# Designing a minibinder for a YCII-related domain

The target is a YCII-related domain-containing protein from Bacillota.

Target sequence: MREYIYVLKLKQAYHDEKSWTKVHHKIIEEHFMRLKKHCEEGLVVTAGKTDAVDEKGFGIVVFLAENDEEAEVFMKEDPAVLKGMMTAEVFPYRTALLKK

Starting binder sequence: SRLAEEAERYAEEVRRAIREGDEAAFERATRELIGVLRRMTRRERRALRRTGALFGLEYPSPTLRALINS

This is the structural model for those sequences.
Amino acid sequence: MREYIYVLKLKQAYHDEKSWTKVHHKIIEEHFMRLKKHCEEGLVVTAGKTDAVDEKGFGIVVFLAENDEEAEVFMKEDPAVLKGMMTAEVFPYRTALLKK
Amino acid sequence: SRLAEEAERYAEEVRRAIREGDEAAFERATRELIGVLRRMTRRERRALRRTGALFGLEYPSPTLRALINS
């Protein structure tokens, strides 16, 4: 298992919540639940996001995968990416310090 | 804290309402969560936010967003 990070950005169309429907809210809930489950299982090392929700905002997911191809699949399966609310890019990564 | 525990319960009700598509439950739970967050200090709200209990809930309501980020 190798460590990877994927970086998430909310698409510009969704920077204003007036653009959101019940479907969009459900997608973000599915995204959170998936990350929570994988964090409890140990595949996700940490996940978080900036306070900003506009073009300055982003989220991160640090996770474990066997190789680059599996890391790409894991990122693309994120409901927020899969259903077109966020873009993402994945990189090989190394956690140097983690609090506690 | 008692307020933080109450907020966590209403946050879970909001999440459940979203998952179930229950608009009436969503409106009720959101109103209750807003009420609890308003009774919390800024320090208490920031501490609750750091636990992840409010993650993603800033999107469905401008009022929630303002309270969560204050």

All structures and outcomes here are computational predictions, not measurements.

## Design 1

If F55->Y is introduced into the starting binder, what happens to binding?

Prediction: Binding increases greatly. In a binder loop, F55 rests against the target's F32 and K49. Tyrosine keeps both contacts, packs against the target's H31 and hydrogen-bonds to it. Adding a polar tip while preserving the ring plausibly explains the gain. This becomes the incumbent, the best design so far and the base for further mutations.

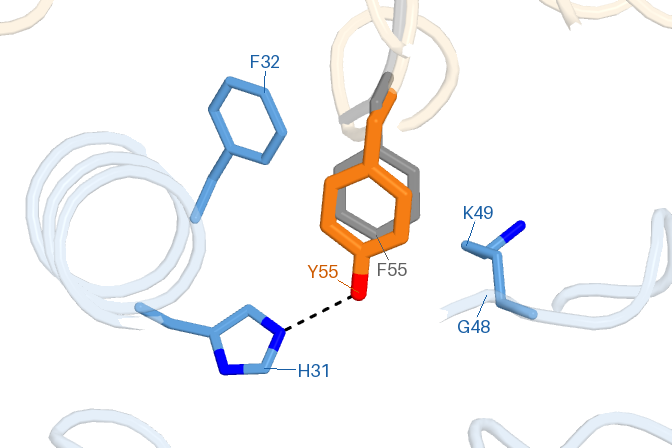
F55->Y, with the old side chain in gray, the new one in orange, and target residues H31, F32, G48 and K49 in blue. These views use one predicted model apiece and draw its polar contacts as dashes; the text follows the consensus of the predictions, so the two can differ.

## Design 2

Would the G52->A/P60->A variant bind better or worse than the incumbent?

Prediction: Better. Both positions lie in the binder's loop. G52 only grazes the target's F32, whereas alanine's methyl group packs against it. A60 gives up most of proline's contact with the target's H25, and binder R19 gains contact with target M33. The added nonpolar packing may outweigh the loss, though neither mutation is tested alone. Both carry forward.

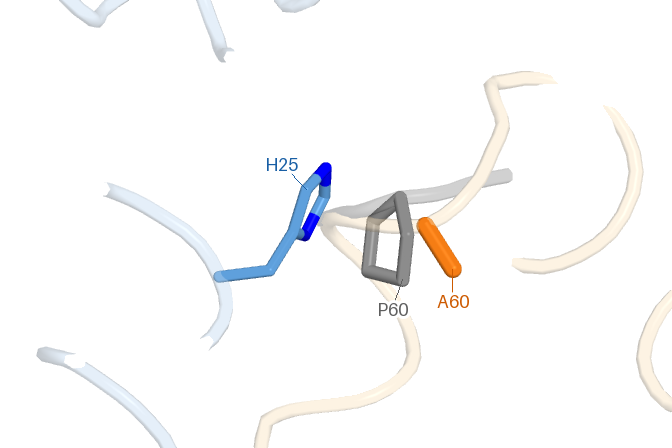
P60->A beside the target's H25.

## Design 3

Up, down or flat: binding after Y59->W?

Prediction: Down. The binder's Y59 lies against target residues L10, W20, K49 and V53. Tryptophan trades the K49 contact for one with E17, and binder N69 loses its hydrogen bond to the backbone of target D51. The larger ring may fit this site less comfortably. Y59 stays.

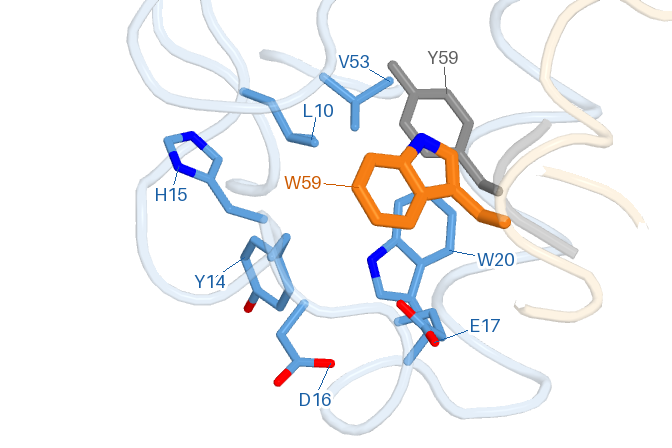
Y59->W among target residues including L10, E17, W20 and V53.

## Design 4

How does R15->Q/I18->M/R65->M compare with the incumbent?

Prediction: It probably underperforms by a wide margin. In the incumbent, R15 in helix 1 and R65 in helix 4 form salt bridges with the target's E29 and E17, respectively, while I18 packs against the target's H25, K26 and E29. The variant cannot be placed reliably on the target, so its contacts are unknown. Removing both positive charges is a plausible cause, and the incumbent stands.

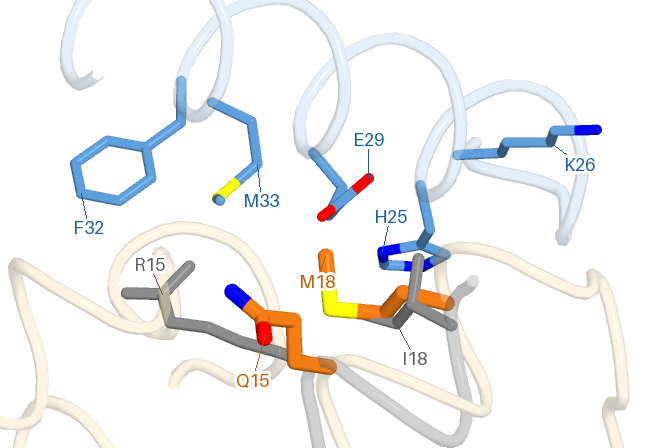
I18->M and R15->Q with target residues H25, K26, E29, F32 and M33.

## Design 5

What happens to binding with I18->V/E23->L?

Prediction: Binding decreases sharply. The smaller valine reaches the same target residues as I18: H25, K26 and E29. In binder helix 2, leucine loses E23's faint contact with the target's K22. Some charge attraction may go with it, but these small contact changes do not explain so large a drop. Neither mutation is kept.

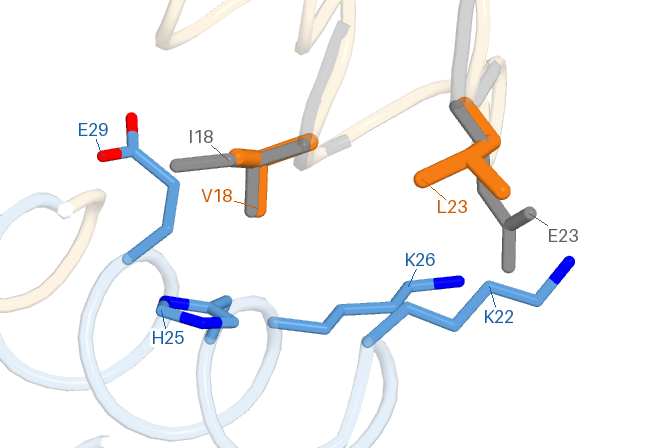
I18->V and E23->L near the target's K22, H25, K26 and E29.

## Design 6

Is T30->V/G35->A/E58->D a better or worse binder than the incumbent?

Prediction: Better. In the loop, the shorter D58 keeps E58's salt bridge to the target's K49 but no longer packs against it. Binder Y55 loses its hydrogen bond and packing with target H31, and binder R19 stops packing on target E29.

The contacts therefore do not explain the gain. Positions 30 and 35 in helix 2 make no lasting target contact before or after, although replacing glycine with alanine often steadies a helix. All three mutations join the incumbent.

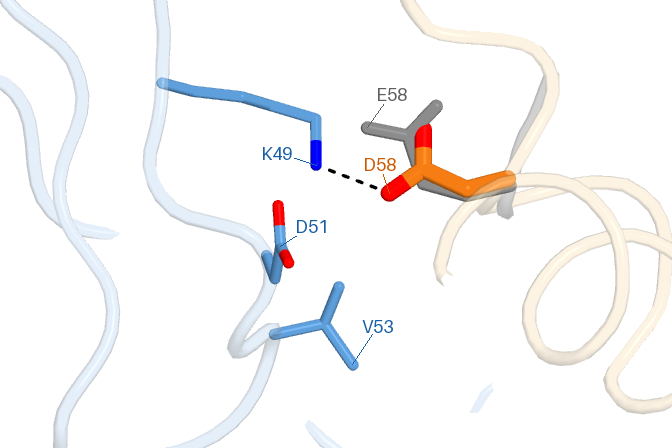
E58->D with the target's K49, D51 and V53.

## Design 7

Does binding go up, go down or stay flat after A52->K/Y59->F?

Prediction: Down, by a lot. Lysine loses A52's packing on the target's F32. Phenylalanine keeps Y59's target neighbors, now L10, W20, I28, K49 and V53, and binder F26 gains contact with target H25. Placing a charge where a methyl group met an aromatic ring is the likelier problem, though the missing tyrosine hydroxyl could also matter. The incumbent is unchanged.

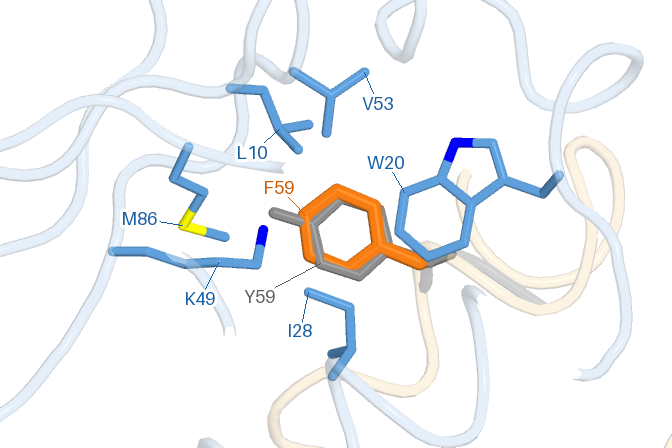
Y59->F among the target's L10, W20, I28, K49, V53 and M86.

## Design 8

How does I18->T/G56->A affect the binder relative to the incumbent?

Prediction: It probably matches the incumbent. Threonine preserves I18's contacts with the target's H25, K26 and E29. In the loop, G56 brushes the target's K49, and alanine brushes both K49 and I28. Binder F26 meets target H25 and binder Y55 regains its hydrogen bond to target H31, with no net benefit. Position 18 seems able to take a smaller side chain, at least in this pairing. Neither mutation is adopted.

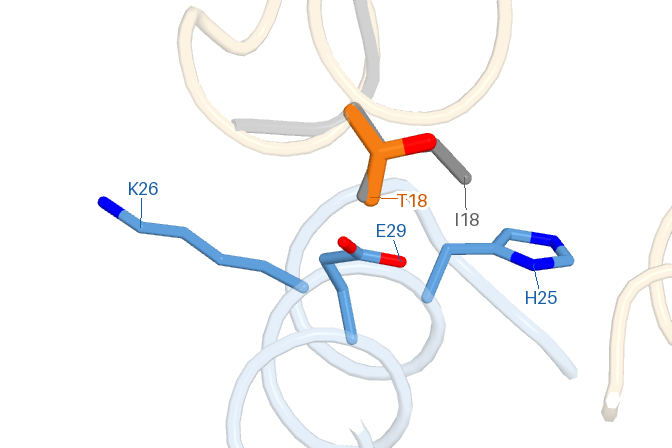
I18->T against the target's H25, K26 and E29.

## Design 9

If Y59->A is introduced, what happens to binding?

Prediction: Binding decreases greatly. Alanine still touches the target's W20 but loses L10, I28, K49 and V53. The return of binder Y55's hydrogen bond to target H31 does not compensate. This lone mutation is strong evidence that the ring matters, probably because it covers a largely hydrophobic patch that a methyl group cannot span. Y59 stays.

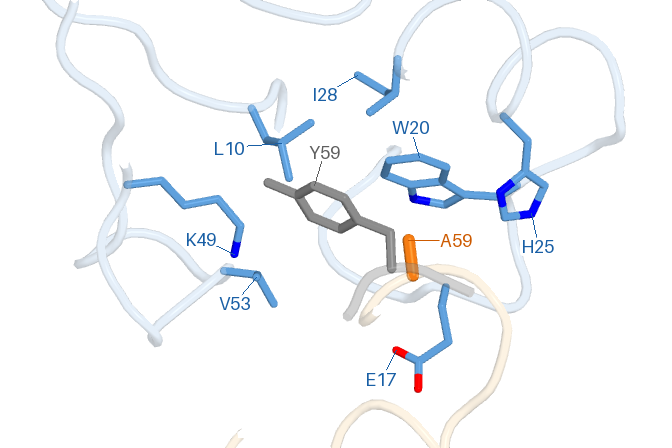
Y59->A with target residues including L10, W20, I28, K49 and V53.

## Design 10

Would R15->E/R65->Y/N69->H bind better or worse than the incumbent?

Prediction: Far worse. The mutations remove the arginines that pair with the target's E29 and E17, and replace the helix 4 asparagine that rests on the target's D51. No dependable binding arrangement emerges, so the new contacts cannot be read. As in design 4, losing both salt bridges is a reasonable suspect, here with a charge reversal added. The incumbent remains.

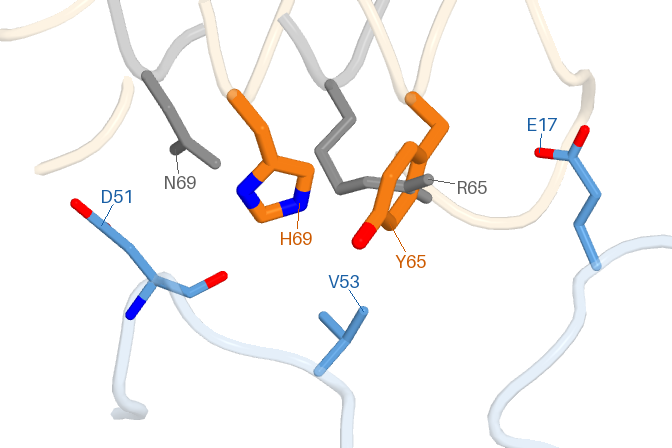
R65->Y and N69->H near the target's E17, D51 and V53.

## Design 11

Up, down or flat: binding with R15->M/Y55->V?

Prediction: Far down. Methionine still packs on the target's E29 but loses R15's salt bridge and its contact with target F32. Y55 lies against the target's F32, G48 and K49, whereas valine only skims F32. Binder R19 resumes packing on E29, but both mutations strip cover from F32, which may account for much of the drop. Neither is kept.

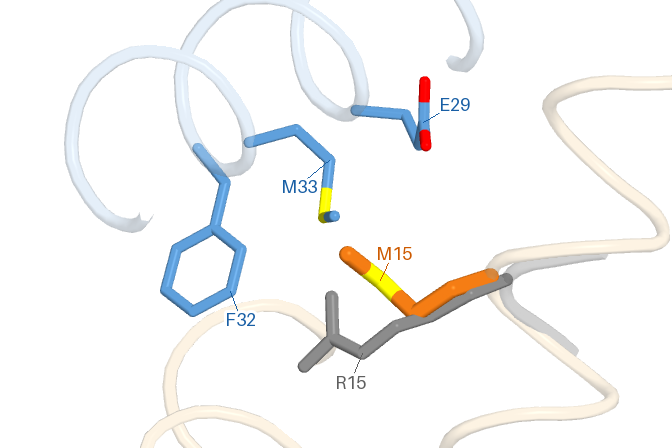
R15->M beside the target's E29, F32 and M33.

## Design 12

How does R15->E/R19->V/E23->Q fare against the incumbent?

Prediction: It probably underperforms badly. Binder R15 and R19 both form salt bridges from helix 1 to the target's E29. E15 instead puts a negative charge beside it, V19 makes only glancing contact with target K26 and E29, and binder I18 loses E29 too. Q23, like E23, hardly reaches the target's K22. Turning attraction at E29 into repulsion is the likeliest explanation. The incumbent holds.

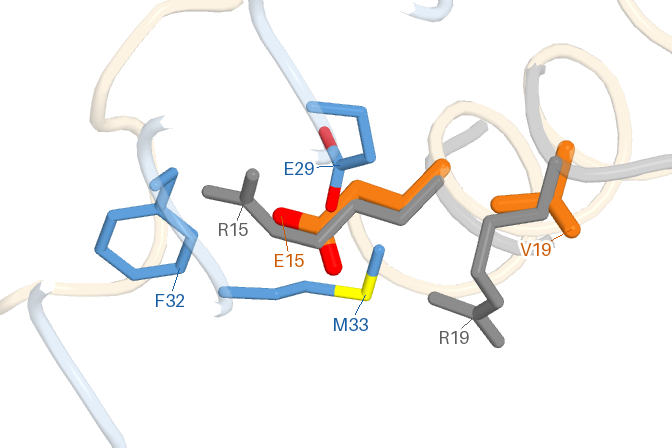
R15->E and R19->V with the target's E29, F32 and M33.

## Design 13

What happens to binding once A52->V/Y59->R is introduced?

Prediction: Binding decreases steeply. Valine maintains A52's contact with the target's F32. Arginine at 59 keeps target W20 and V53 and hydrogen-bonds to the backbone of target H15, but gives up L10, I28 and K49. A flexible, charged chain is probably a poor substitute for a ring on this patch, even with a new hydrogen bond. Both mutations are dropped.

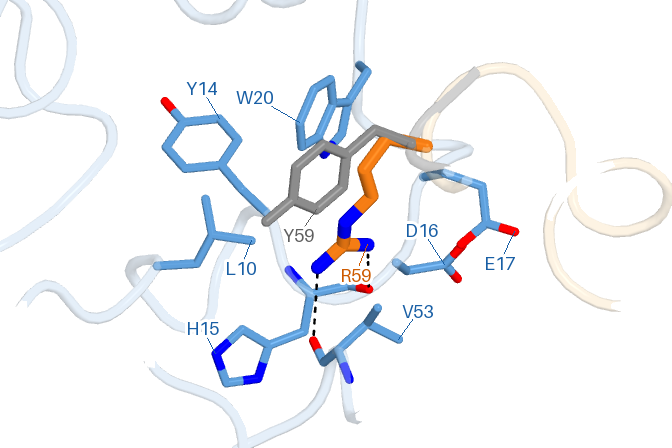
Y59->R among target residues including L10, H15, W20 and V53.

## Design 14

Would the R15->N/Y55->I variant bind better or worse than the incumbent?

Prediction: Much worse. Asparagine lacks the charge and reach that R15 offers the target's E29, and isoleucine lacks the flat ring that Y55 lays against the target's F32, G48 and K49. The modelled complex is too uncertain to show new contacts. The result echoes design 11, which alters the same pair, and the incumbent stays.

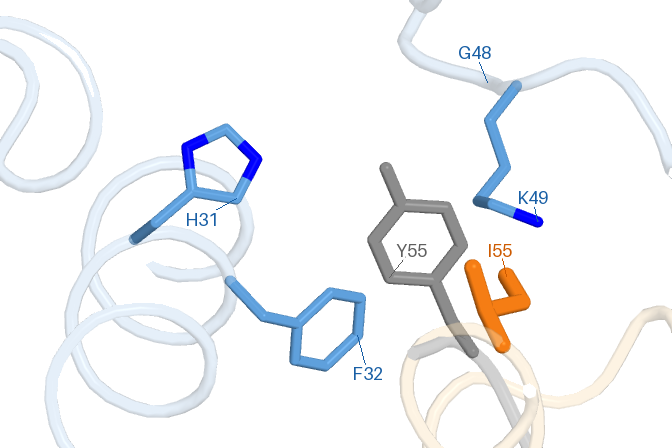
Y55->I with the target's H31, F32, G48 and K49.

## Design 15

Up, down or flat: binding after A52->I/A60->H?

Prediction: Flat. Isoleucine keeps A52's contact with the target's F32 and extends to K36. Where A60 only grazes the target's H25, histidine hydrogen-bonds to it and packs against H25 and I28. Binder Y55 also gains a hydrogen bond to the backbone of target K49, and binder Y59 reaches target M86. The contacts do not explain why this fuller interface brings no gain. The incumbent is retained.

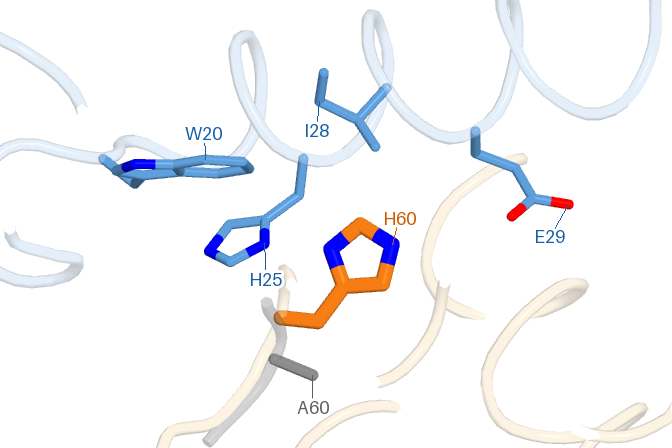
A60->H near the target's W20, H25, I28 and E29.

## Design 16

How does R15->Y/Y59->H/A60->G compare with the incumbent?

Prediction: It probably falls far short. Y15 touches the target's E29 but loses R15's salt bridge and contact with target F32. The smaller, more polar H59 retains only target W20 and V53, while G60 lightly touches target E17, W20 and H25. Hydrogen bonds appear from binder R19's backbone to target K26 and from binder Y55 to target H31, but apparently cannot offset the losses at 15 and 59. None of these mutations is kept.

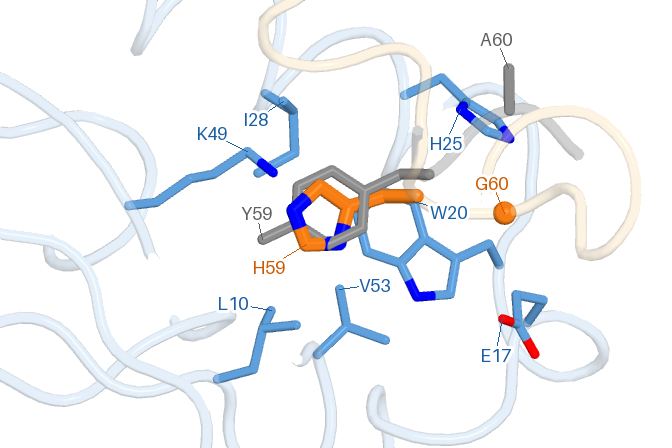
Y59->H and A60->G with target residues including L10, W20, H25, I28 and V53.

## The best design

Design 6 is the best overall, carrying T30->V/G35->A/G52->A/F55->Y/E58->D/P60->A. It is predicted to bind far better than the starting binder, with a confidently modelled interface.

Final sequence: SRLAEEAERYAEEVRRAIREGDEAAFERAVRELIAVLRRMTRRERRALRRTAALYGLDYASPTLRALINS

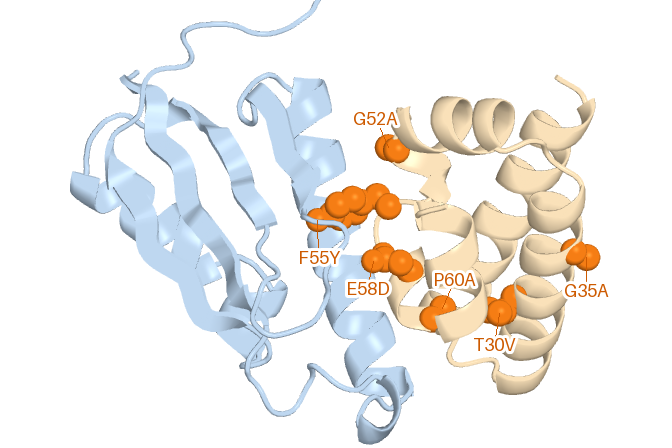
The final complex, with the target in pale blue, the binder in pale orange, and side chains that differ from the start as orange spheres.

## What this target wants from a binder

The predictions favor two tyrosines in the binder's loop. Y59 covers the target's L10, W20, I28, K49 and V53, and both alanine and tryptophan do worse there. Y55 lies on the target's F32, G48 and K49 and clearly beats phenylalanine, although its hydrogen bond to H31 is absent from the best design. Position 52 appears to suit a nonpolar side chain against F32.

Around this core, the predictions favor complementary charges: binder R15 and R19 facing target E29, R65 facing E17, and D58 and R49 facing K49 and D51, respectively. Every design that replaces R15 fares far worse, though each carries other mutations too. Binder I18 and N69 add packing, and positions 18 and 60 seem to allow some variety.

The modelled outcomes argue against shrinking either tyrosine, putting lysine at 52, removing the interface arginines or placing an acid opposite the target's E29. Extra contacts and hydrogen bonds alone are no assurance of better predicted binding.